A binder for this site on the GlxA-family transcriptional regulator with an amidase domain, from Lewinellaceae, must cover a broad, largely helical surface of aromatic and aliphatic side chains while accommodating the arginines scattered among them. All structures and binding effects described here come from a model, and none has been measured.

Target sequence: MLSVTTTLARTAISRLRTAEDSLTRHTILATFDHWRSNFPSKKNCRFQRTLAILRQSDGPSSVEELSQAVGVSERQLQRLFRDRVGMTPKFYLRFLRFERTYQFLVANPRHPYAEIAFRYGYADEAHLIREFRFFCGLTPRGLAATIPALS

Starting minibinder, 73 residues: SSEFSEFFFEFFEEFRDAFRFFSDLSESESKRGGNSDFVKLFLAEFHELFSLFLEDLEEFYLYFIFEAIEDDD

Co-folded model of the target and the binder:
């Protein structure tokens, strides 16, 4: 059953796309389906252990720590990311930090931003602001203003 | 490959534009003194969708790294 959220998300995305956006959207969805169909039906133990490590509050914050969690050298990690993903391990770590920080902010929209920056390993509040503008186009304050007040 | 990188950034650009749109909508509703339940509901569900998307991206990219490791072994 389609939710109101699903309909609105599609409408928002569609409104901001070019005339070729339906093809781009189809390619995105087909790519996700293709990737899911290529996953092993049974879980890889190394993959699951590494994913659990990444999701810990004290998870990897450096390329060295990420390579240790994955179980490869830093050089091999750099090569694998470049050749198979098209991004650097350092950028993947920035993305993971943003994801965790975003999820915390949505759950705690009134939490002091300087403390959020400290909690998730940003250098300061200004660094947090720059990263949020990069990934979602809003400051943490601007993003928090889009989170409904629950009373 | 560069296609995955382009996909990643294109999708983030779409979410950036959506965030800006919903930020303007939320601000407009606040200025009218409005407490439109429809806007609040839409924003809450949009945030949930984005959170699920981020989690999927985390898992998919890590999965491709482990597939590459297995191919090398």
């Amino acid at each position: 059953m389609l939710s109101v959220t699903t309909t609105l998300a599609r409408t928002a995305i569609s409104r901001l796309r070019t005339a070729e956006d339906s093809l781009t959207r189809h390619t995105i969805l087909a790519t996700f389906d293709h990737w899911r169909s290529n996953f092993p039906s049974k879980k890889n133990c190394r993959f699951q252990r590494t994913l659990a490590i990444l999701r810990q509050s004290d998870g990897p914050s450096s390329v060295e720590e990420l390579s240790q969690a994955v179980g490869v050298s830093e050089r091999q990690l750099q090569r694998l990311f470049r050749d198979r993903v098209g991004m650097t391990p350092k950028f993947y770590l920035r993305f993971l930090r943003f994801e965790r920080t975003y999820q915390f902010l949505v759950a705690n929209p009134r939490h002091p931003y300087a403390e959020i920056a400290f909690r998730y390993g940003y250098a300061d509040e200004a660094h947090l602001i720059r990263e949020f503008r990069f990934f979602c186009g809003l400051t943490p304050r601007g993003l928090a203003a889009t989170i409904p007040a629950l009373s | 490959s560069s296609e995955f990188s382009e996909f990643f950034f294109e999708f983030f650009e779409e979410f950036r534009d959506a965030f800006r749109f919903f930020s303007d909508l939320s601000e407009s509703e606040s200025k009218r003194g409005g407490n439109s339940d429809f806007v609040k509901l839409f924003l809450a569900e949009f945030h949930e969708l984005f959170s699920l998307f981020l989690e999927d991206l985390e898992e998919f990219y890590l999965y491709f790294i482990f597939e590459a490791i297995e191919d090398d072994d």

The binder presents two helices to the target. Substitutions always refer to the binder, and each design is built on and compared with the best design so far, initially the starting sequence.

Design 1 combines A44Q and L54W, for a large predicted loss. Gln44 only grazes target Pro148, against which alanine rested. Trp54 keeps leucine's contacts with target Phe95, Phe98 and Glu99 but not Tyr102, and binder His47 also stops packing against Tyr102. The indole may be too bulky here, although either substitution could be responsible.

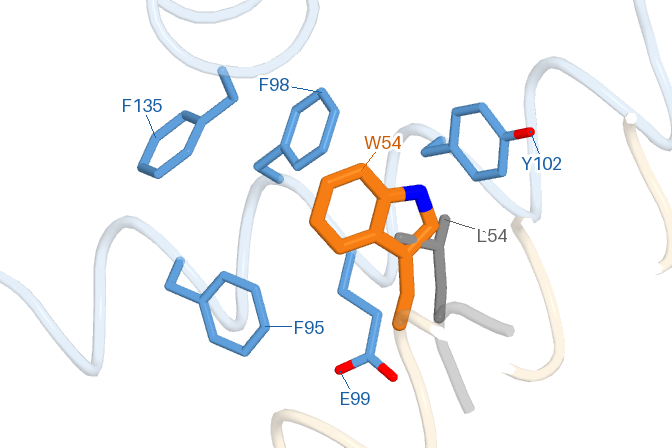
L54W near target Phe95, Phe98, Glu99 and Tyr102, with the old side chain gray, the new one orange and target residues blue. The close-ups each come from a single predicted structure, whose polar contacts are dashed; the text goes by what most predictions agree on, which may be fewer bonds.

Design 2, with R16Q and F46W, is predicted to be harmless but is not kept. Like arginine, Gln16 hydrogen-bonds to the backbone of target Phe134, although it loses contact with Phe135. Neither aromatic residue at binder position 46 touches the target consistently.

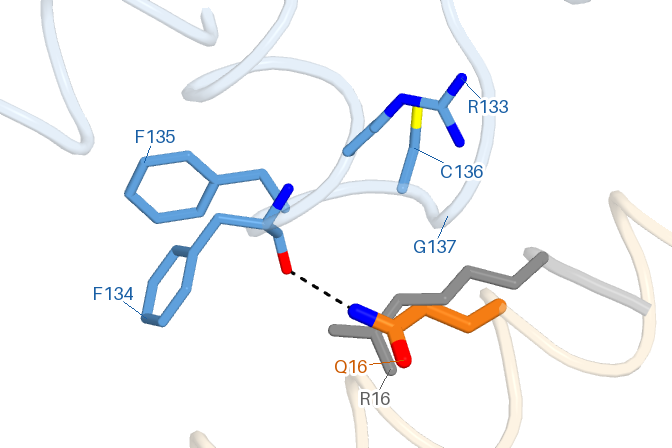
R16Q beside target Phe134, Phe135, Cys136 and Gly137.

Design 3 introduces I65V and is about as likely to bind, by the model. Isoleucine touches target Leu80, Phe81 and Val85, whereas the shorter valine reaches only Phe81. This part of the hydrophobic patch apparently tolerates looser filling. Isoleucine stays.

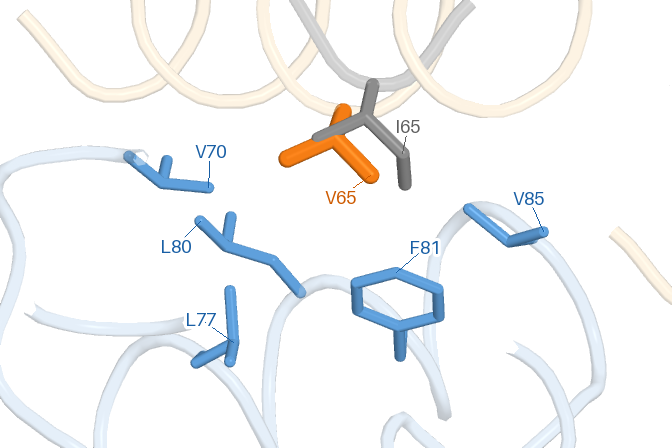
I65V with target Leu80, Phe81 and Val85.

In design 4, E10S makes no appreciable difference to the prediction and is set aside. Neither glutamate nor serine has a lasting target contact in this comparison, so little seems to be at stake.

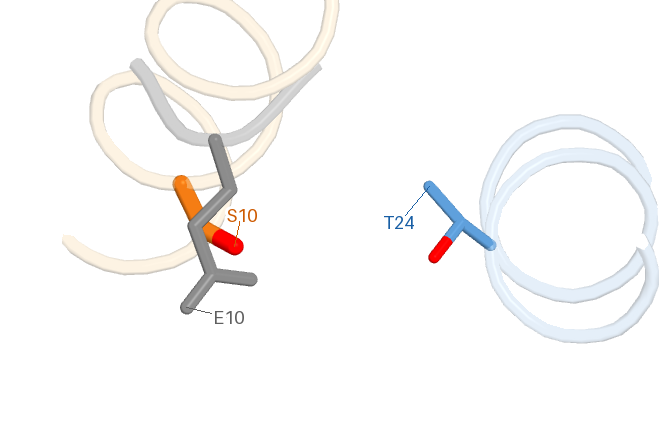
E10S and target Thr24.

Design 5 pairs F4S with A68D and is less likely to bind, by the model. Ser4 exchanges aromatic packing on target Trp35 for a hydrogen bond to the backbone of Val85. Asp68 adds a salt bridge to alanine's contact with target Arg84, but binder Asp71 loses its own bridge to that arginine. The new polar contacts may not repay what is surrendered.

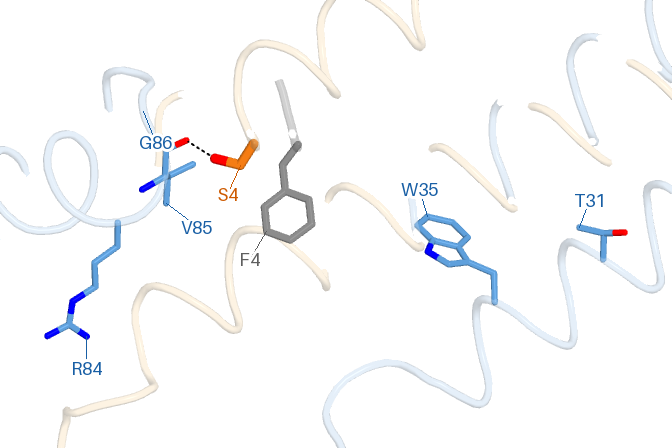
F4S near target Trp35, Val85 and Gly86.

E59T, in design 6, is predicted to be neutral and is not adopted. Glutamate touches target Leu51 and forms a salt bridge with Arg55; threonine touches Phe39 and hydrogen-bonds to Arg55. A neutral polar partner seems sufficient here.

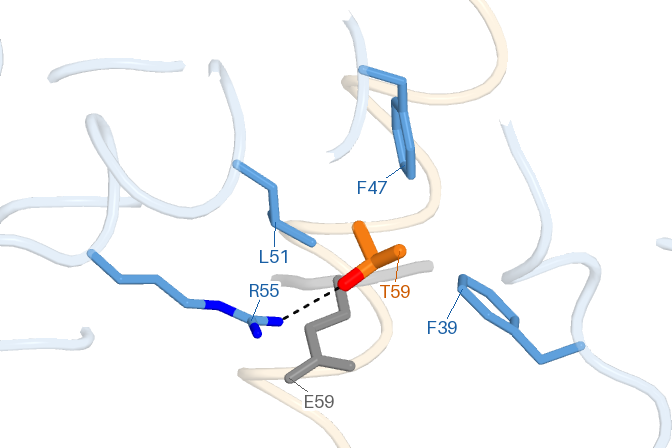
E59T among target Phe39, Leu51 and Arg55.

Design 7 carries F4Y and F50Q, which together are predicted to be very harmful. Binder residue 4 moves from target Trp35 to Leu2. Gln50 retains target Tyr102 but loses Phe98, and binder His47 no longer packs against Tyr102. Placing a polar amide in this aromatic cluster is a plausible cost, though F50Q is not tested alone.

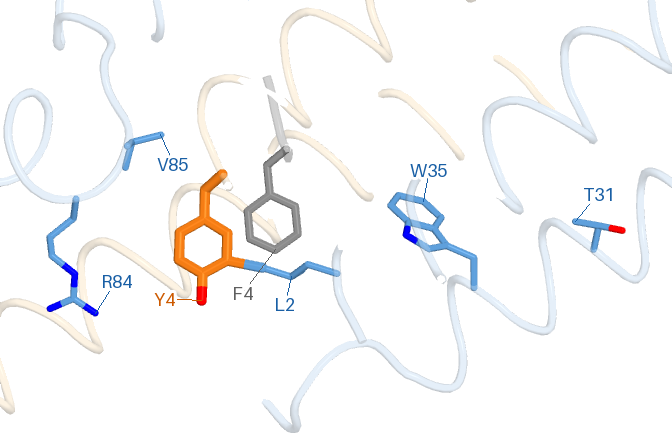
F4Y with target Leu2 and Trp35.

For design 8, S1D and L62P bring a large predicted loss. The model cannot place this binder reliably. Binder Ser1 was peripheral, whereas Leu62 lay against target Phe47, Thr50, Leu51 and Leu54. Proline, which lacks the backbone NH needed within a helix, is the likelier culprit.

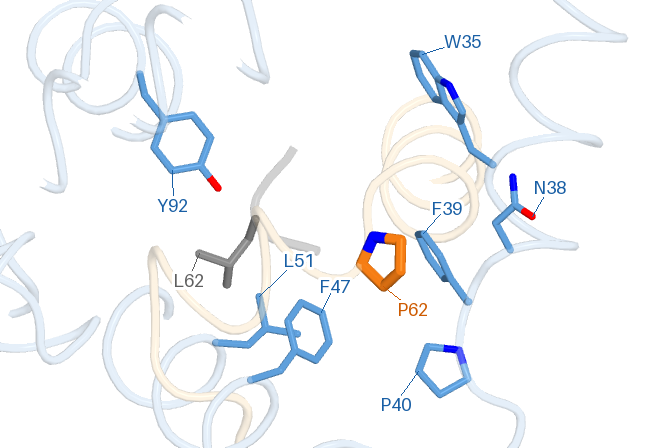
L62P laid onto the earlier design's pose, near target Phe47, Leu51 and Tyr92.

Design 9 makes the substitution R16K, a predicted gain, and becomes the best design so far. Lysine preserves the positive charge, the hydrogen bond to the backbone of target Phe134, and the packing along Phe135, Cys136 and Gly137. These unchanged contacts do not explain the improvement.

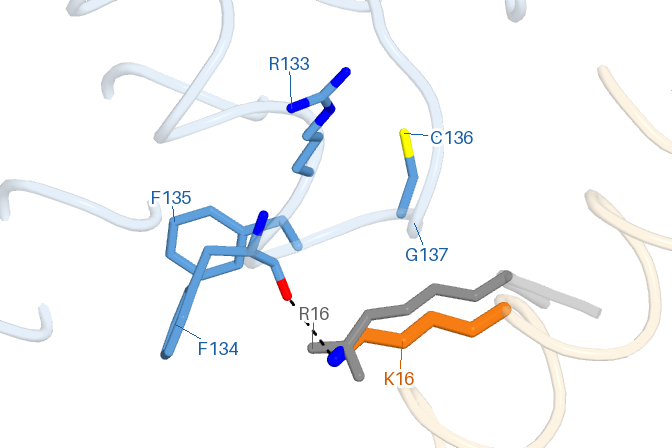
R16K alongside target Phe134, Phe135, Cys136 and Gly137.

With F15D, design 10 is much less likely to bind, by the model. Phenylalanine rests on target Ile13, which aspartate scarcely reaches. A carboxylate is a poor partner for this aliphatic side chain, and losing the ring may also weaken packing within the binder.

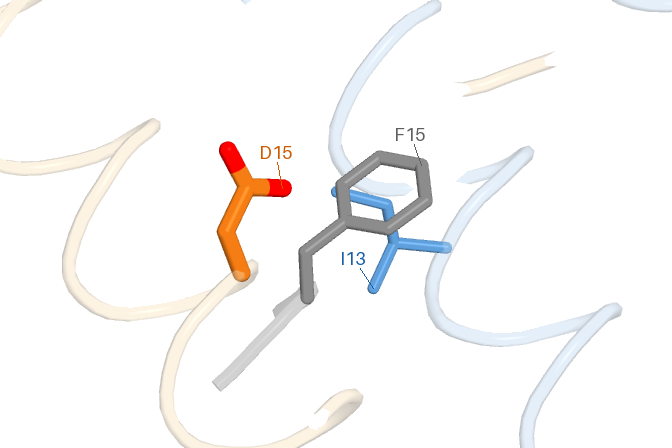
F15D and target Ile13.

Design 11 tests F12Q, which is predicted to be harmful. Phenylalanine spans target Phe95 and Phe135; glutamine keeps Phe135 and hydrogen-bonds to the backbone of Phe134, but loses Phe95. Binder Lys16 also loses contact with Phe135. The hydrogen bond appears to be a poor trade for aromatic packing.

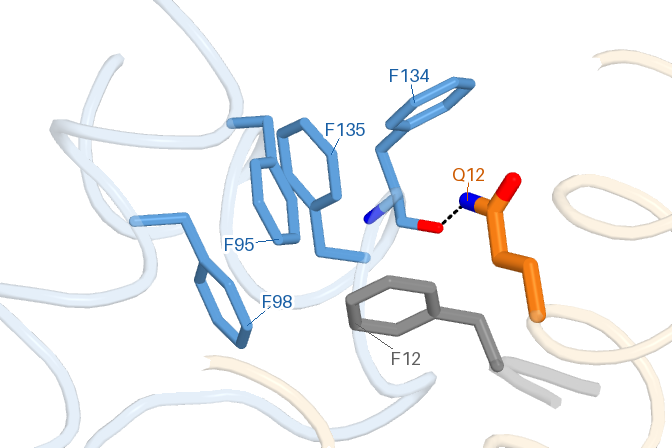
F12Q among target Phe95, Phe134 and Phe135.

Combining E58R and F66P in design 12 produces a large predicted loss. Arg58 replaces glutamate's salt bridge to target Arg55 with one to Glu99, removing a like-charge pairing. Pro66, however, gives up phenylalanine's contacts with target Arg46, Phe47, Thr50 and Val70, touches only Leu80, and probably distorts the helix. The charge reversal cannot be judged separately.

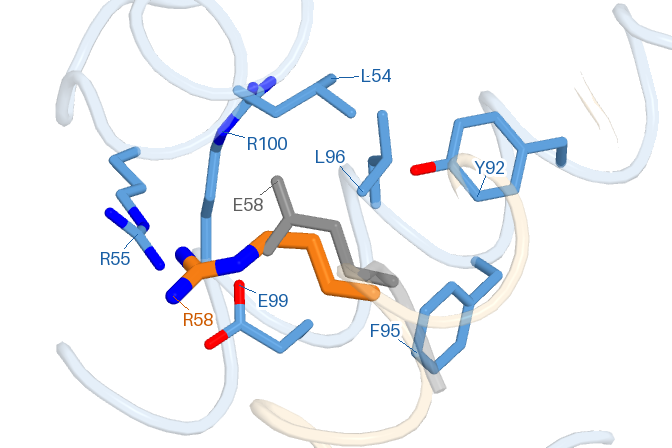
E58R with target Arg55, Tyr92, Leu96 and Glu99.

Design 13, bearing F53N and Y63M, is far less likely to bind, by the model. No dependable placement emerges. Binder Phe53 had covered target Phe32, and Tyr63 had met Pro40 and Phe47. Asparagine is polar and a weak helix former, while methionine lacks a flat ring, so either could contribute.

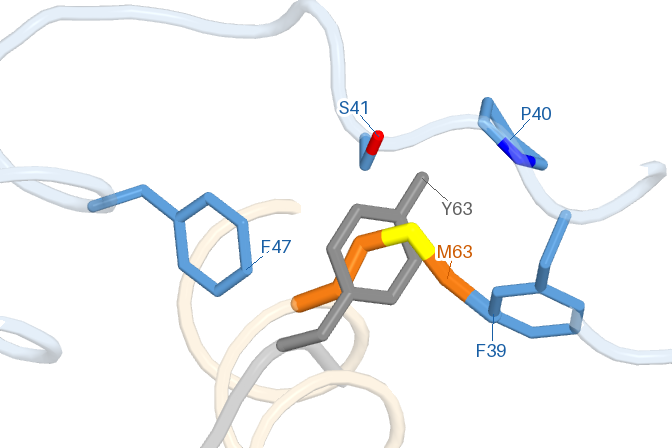
Y63M near target Phe39, Pro40 and Phe47.

Design 14 adds a hydroxyl through F19Y, and the result is a predicted loss. Tyrosine retains target Cys136, Leu138 and Leu143 and gains packing and a hydrogen bond with Tyr102. Yet binder Ser23, Ser26 and Leu43 lose contacts with target Leu138, Ala145 and Pro148, respectively, suggesting that accommodating the hydroxyl displaces its surroundings.

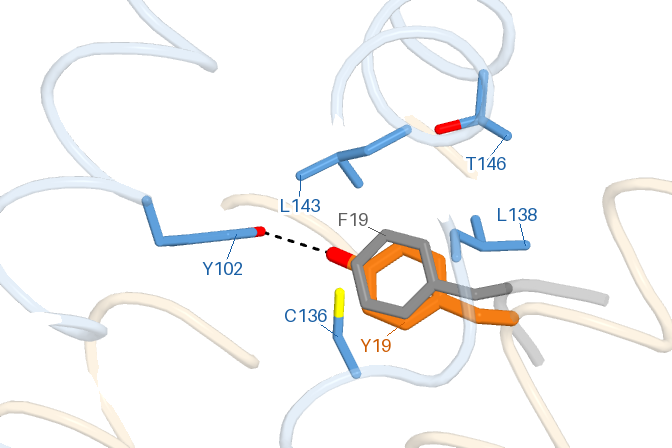
F19Y with target Tyr102, Cys136, Leu138 and Leu143.

In design 15, F9M and L49Y are jointly predicted to be harmful. Met9 abandons target Phe91 and merely brushes Phe134. Tyr49 reaches target Leu29 and Phe32, where leucine only skimmed Ala12. The lost aromatic contact may outweigh the added ones, but the two effects are not separated.

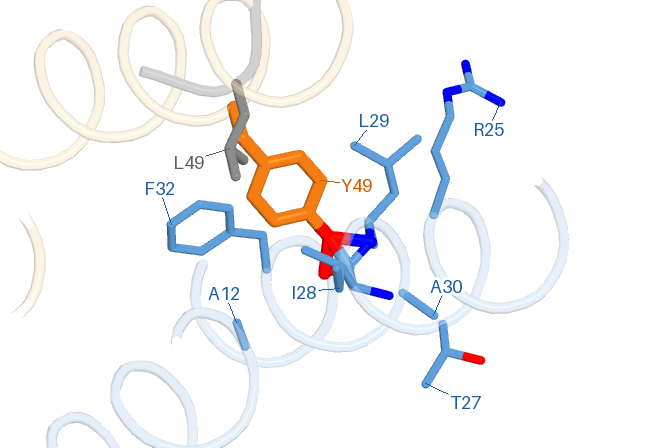
L49Y near target Ala12, Leu29 and Phe32.

Design 16 joins L54A with E67I, at a large predicted loss. Its position on the target is uncertain. Binder Glu67 had no persistent target contact, whereas Leu54 sat among target Phe95, Phe98, Glu99 and Tyr102. Together with design 1, this suggests that position 54 needs intermediate bulk, though both designs contain another substitution.

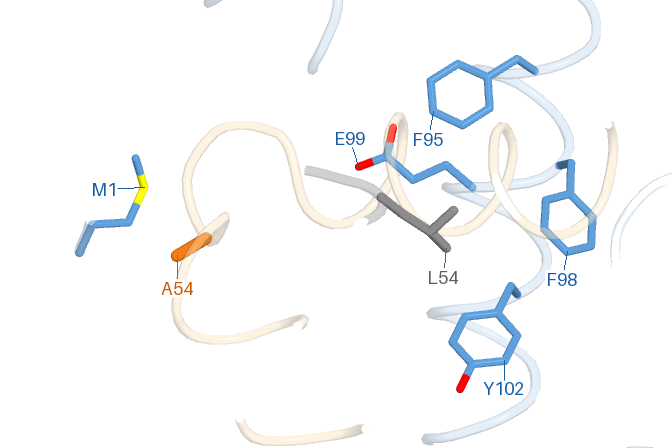
L54A laid onto the earlier design's pose, beside target Phe95, Phe98, Glu99 and Tyr102.

F53V and I69V, in design 17, are predicted to be harmless and are not carried forward. Val53 still touches target Phe32, and Val69 keeps Val72 while losing Leu80. A ring therefore seems dispensable at binder position 53; in design 13, polarity there or the accompanying Y63M may have mattered more.

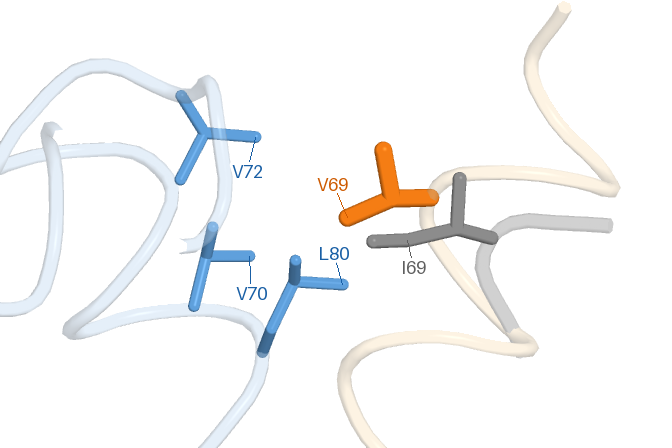
I69V with target Val70, Val72 and Leu80.

Design 18 combines S26R and Y61I and is more likely to bind, by the model, making it the best design so far. Arg26, like serine, hydrogen-bonds to the backbone of target Ala145. Ile61 keeps tyrosine's contacts with target Met87 and Tyr92 and adds Phe81 and Val85. A branched aliphatic group may fit this pocket better, but neither substitution can be credited alone.

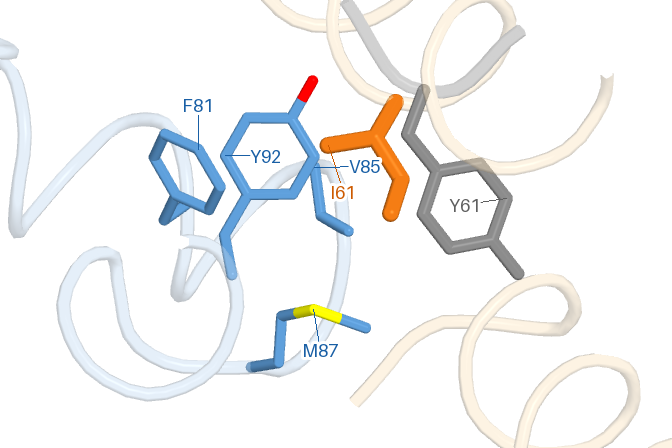
Y61I among target Phe81, Val85, Met87 and Tyr92.

Design 19 introduces D73Q, with no clear predicted change, and is not kept. This terminal binder residue makes no stable target contact with either side chain.

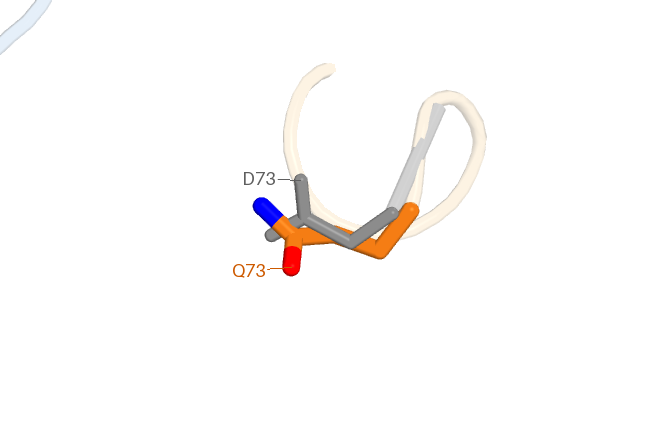
D73Q, with no target residue close enough to be drawn.

The best design overall is design 18, carrying R16K, S26R and Y61I. By the model, it is much more likely to bind than the starting sequence, and its interface is predicted with confidence.

Final sequence: SSEFSEFFFEFFEEFKDAFRFFSDLRESESKRGGNSDFVKLFLAEFHELFSLFLEDLEEFILYFIFEAIEDDD

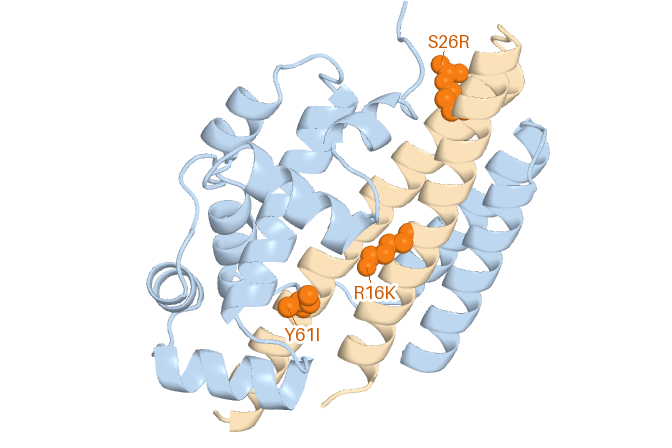
The final complex, with the target pale blue, the binder pale orange and side chains differing from the start shown as orange spheres.

For this target, the predictions favor hydrophobic coverage from both binder helices. On the first, single substitutions support phenylalanine at position 12 against target Phe95 and Phe135, at 15 against Ile13, and at 19 against Cys136, Leu138 and Leu143. Lysine is preferred at 16, by the backbone of target Phe134. Paired substitutions more tentatively support binder Phe50 and Leu54 near target Phe98 and Tyr102, Leu62 and Phe66 near target Phe47 and Thr50, and Ile61 near target Phe81, kept together with binder Arg26. Valine is tolerated at binder positions 53, 65 and 69, and neutral polar residues at 10, 59 and 73. The predictions argue against prolines in the second helix, large size changes at position 54, and polar groups on the hydrophobic face, even when they add a hydrogen bond.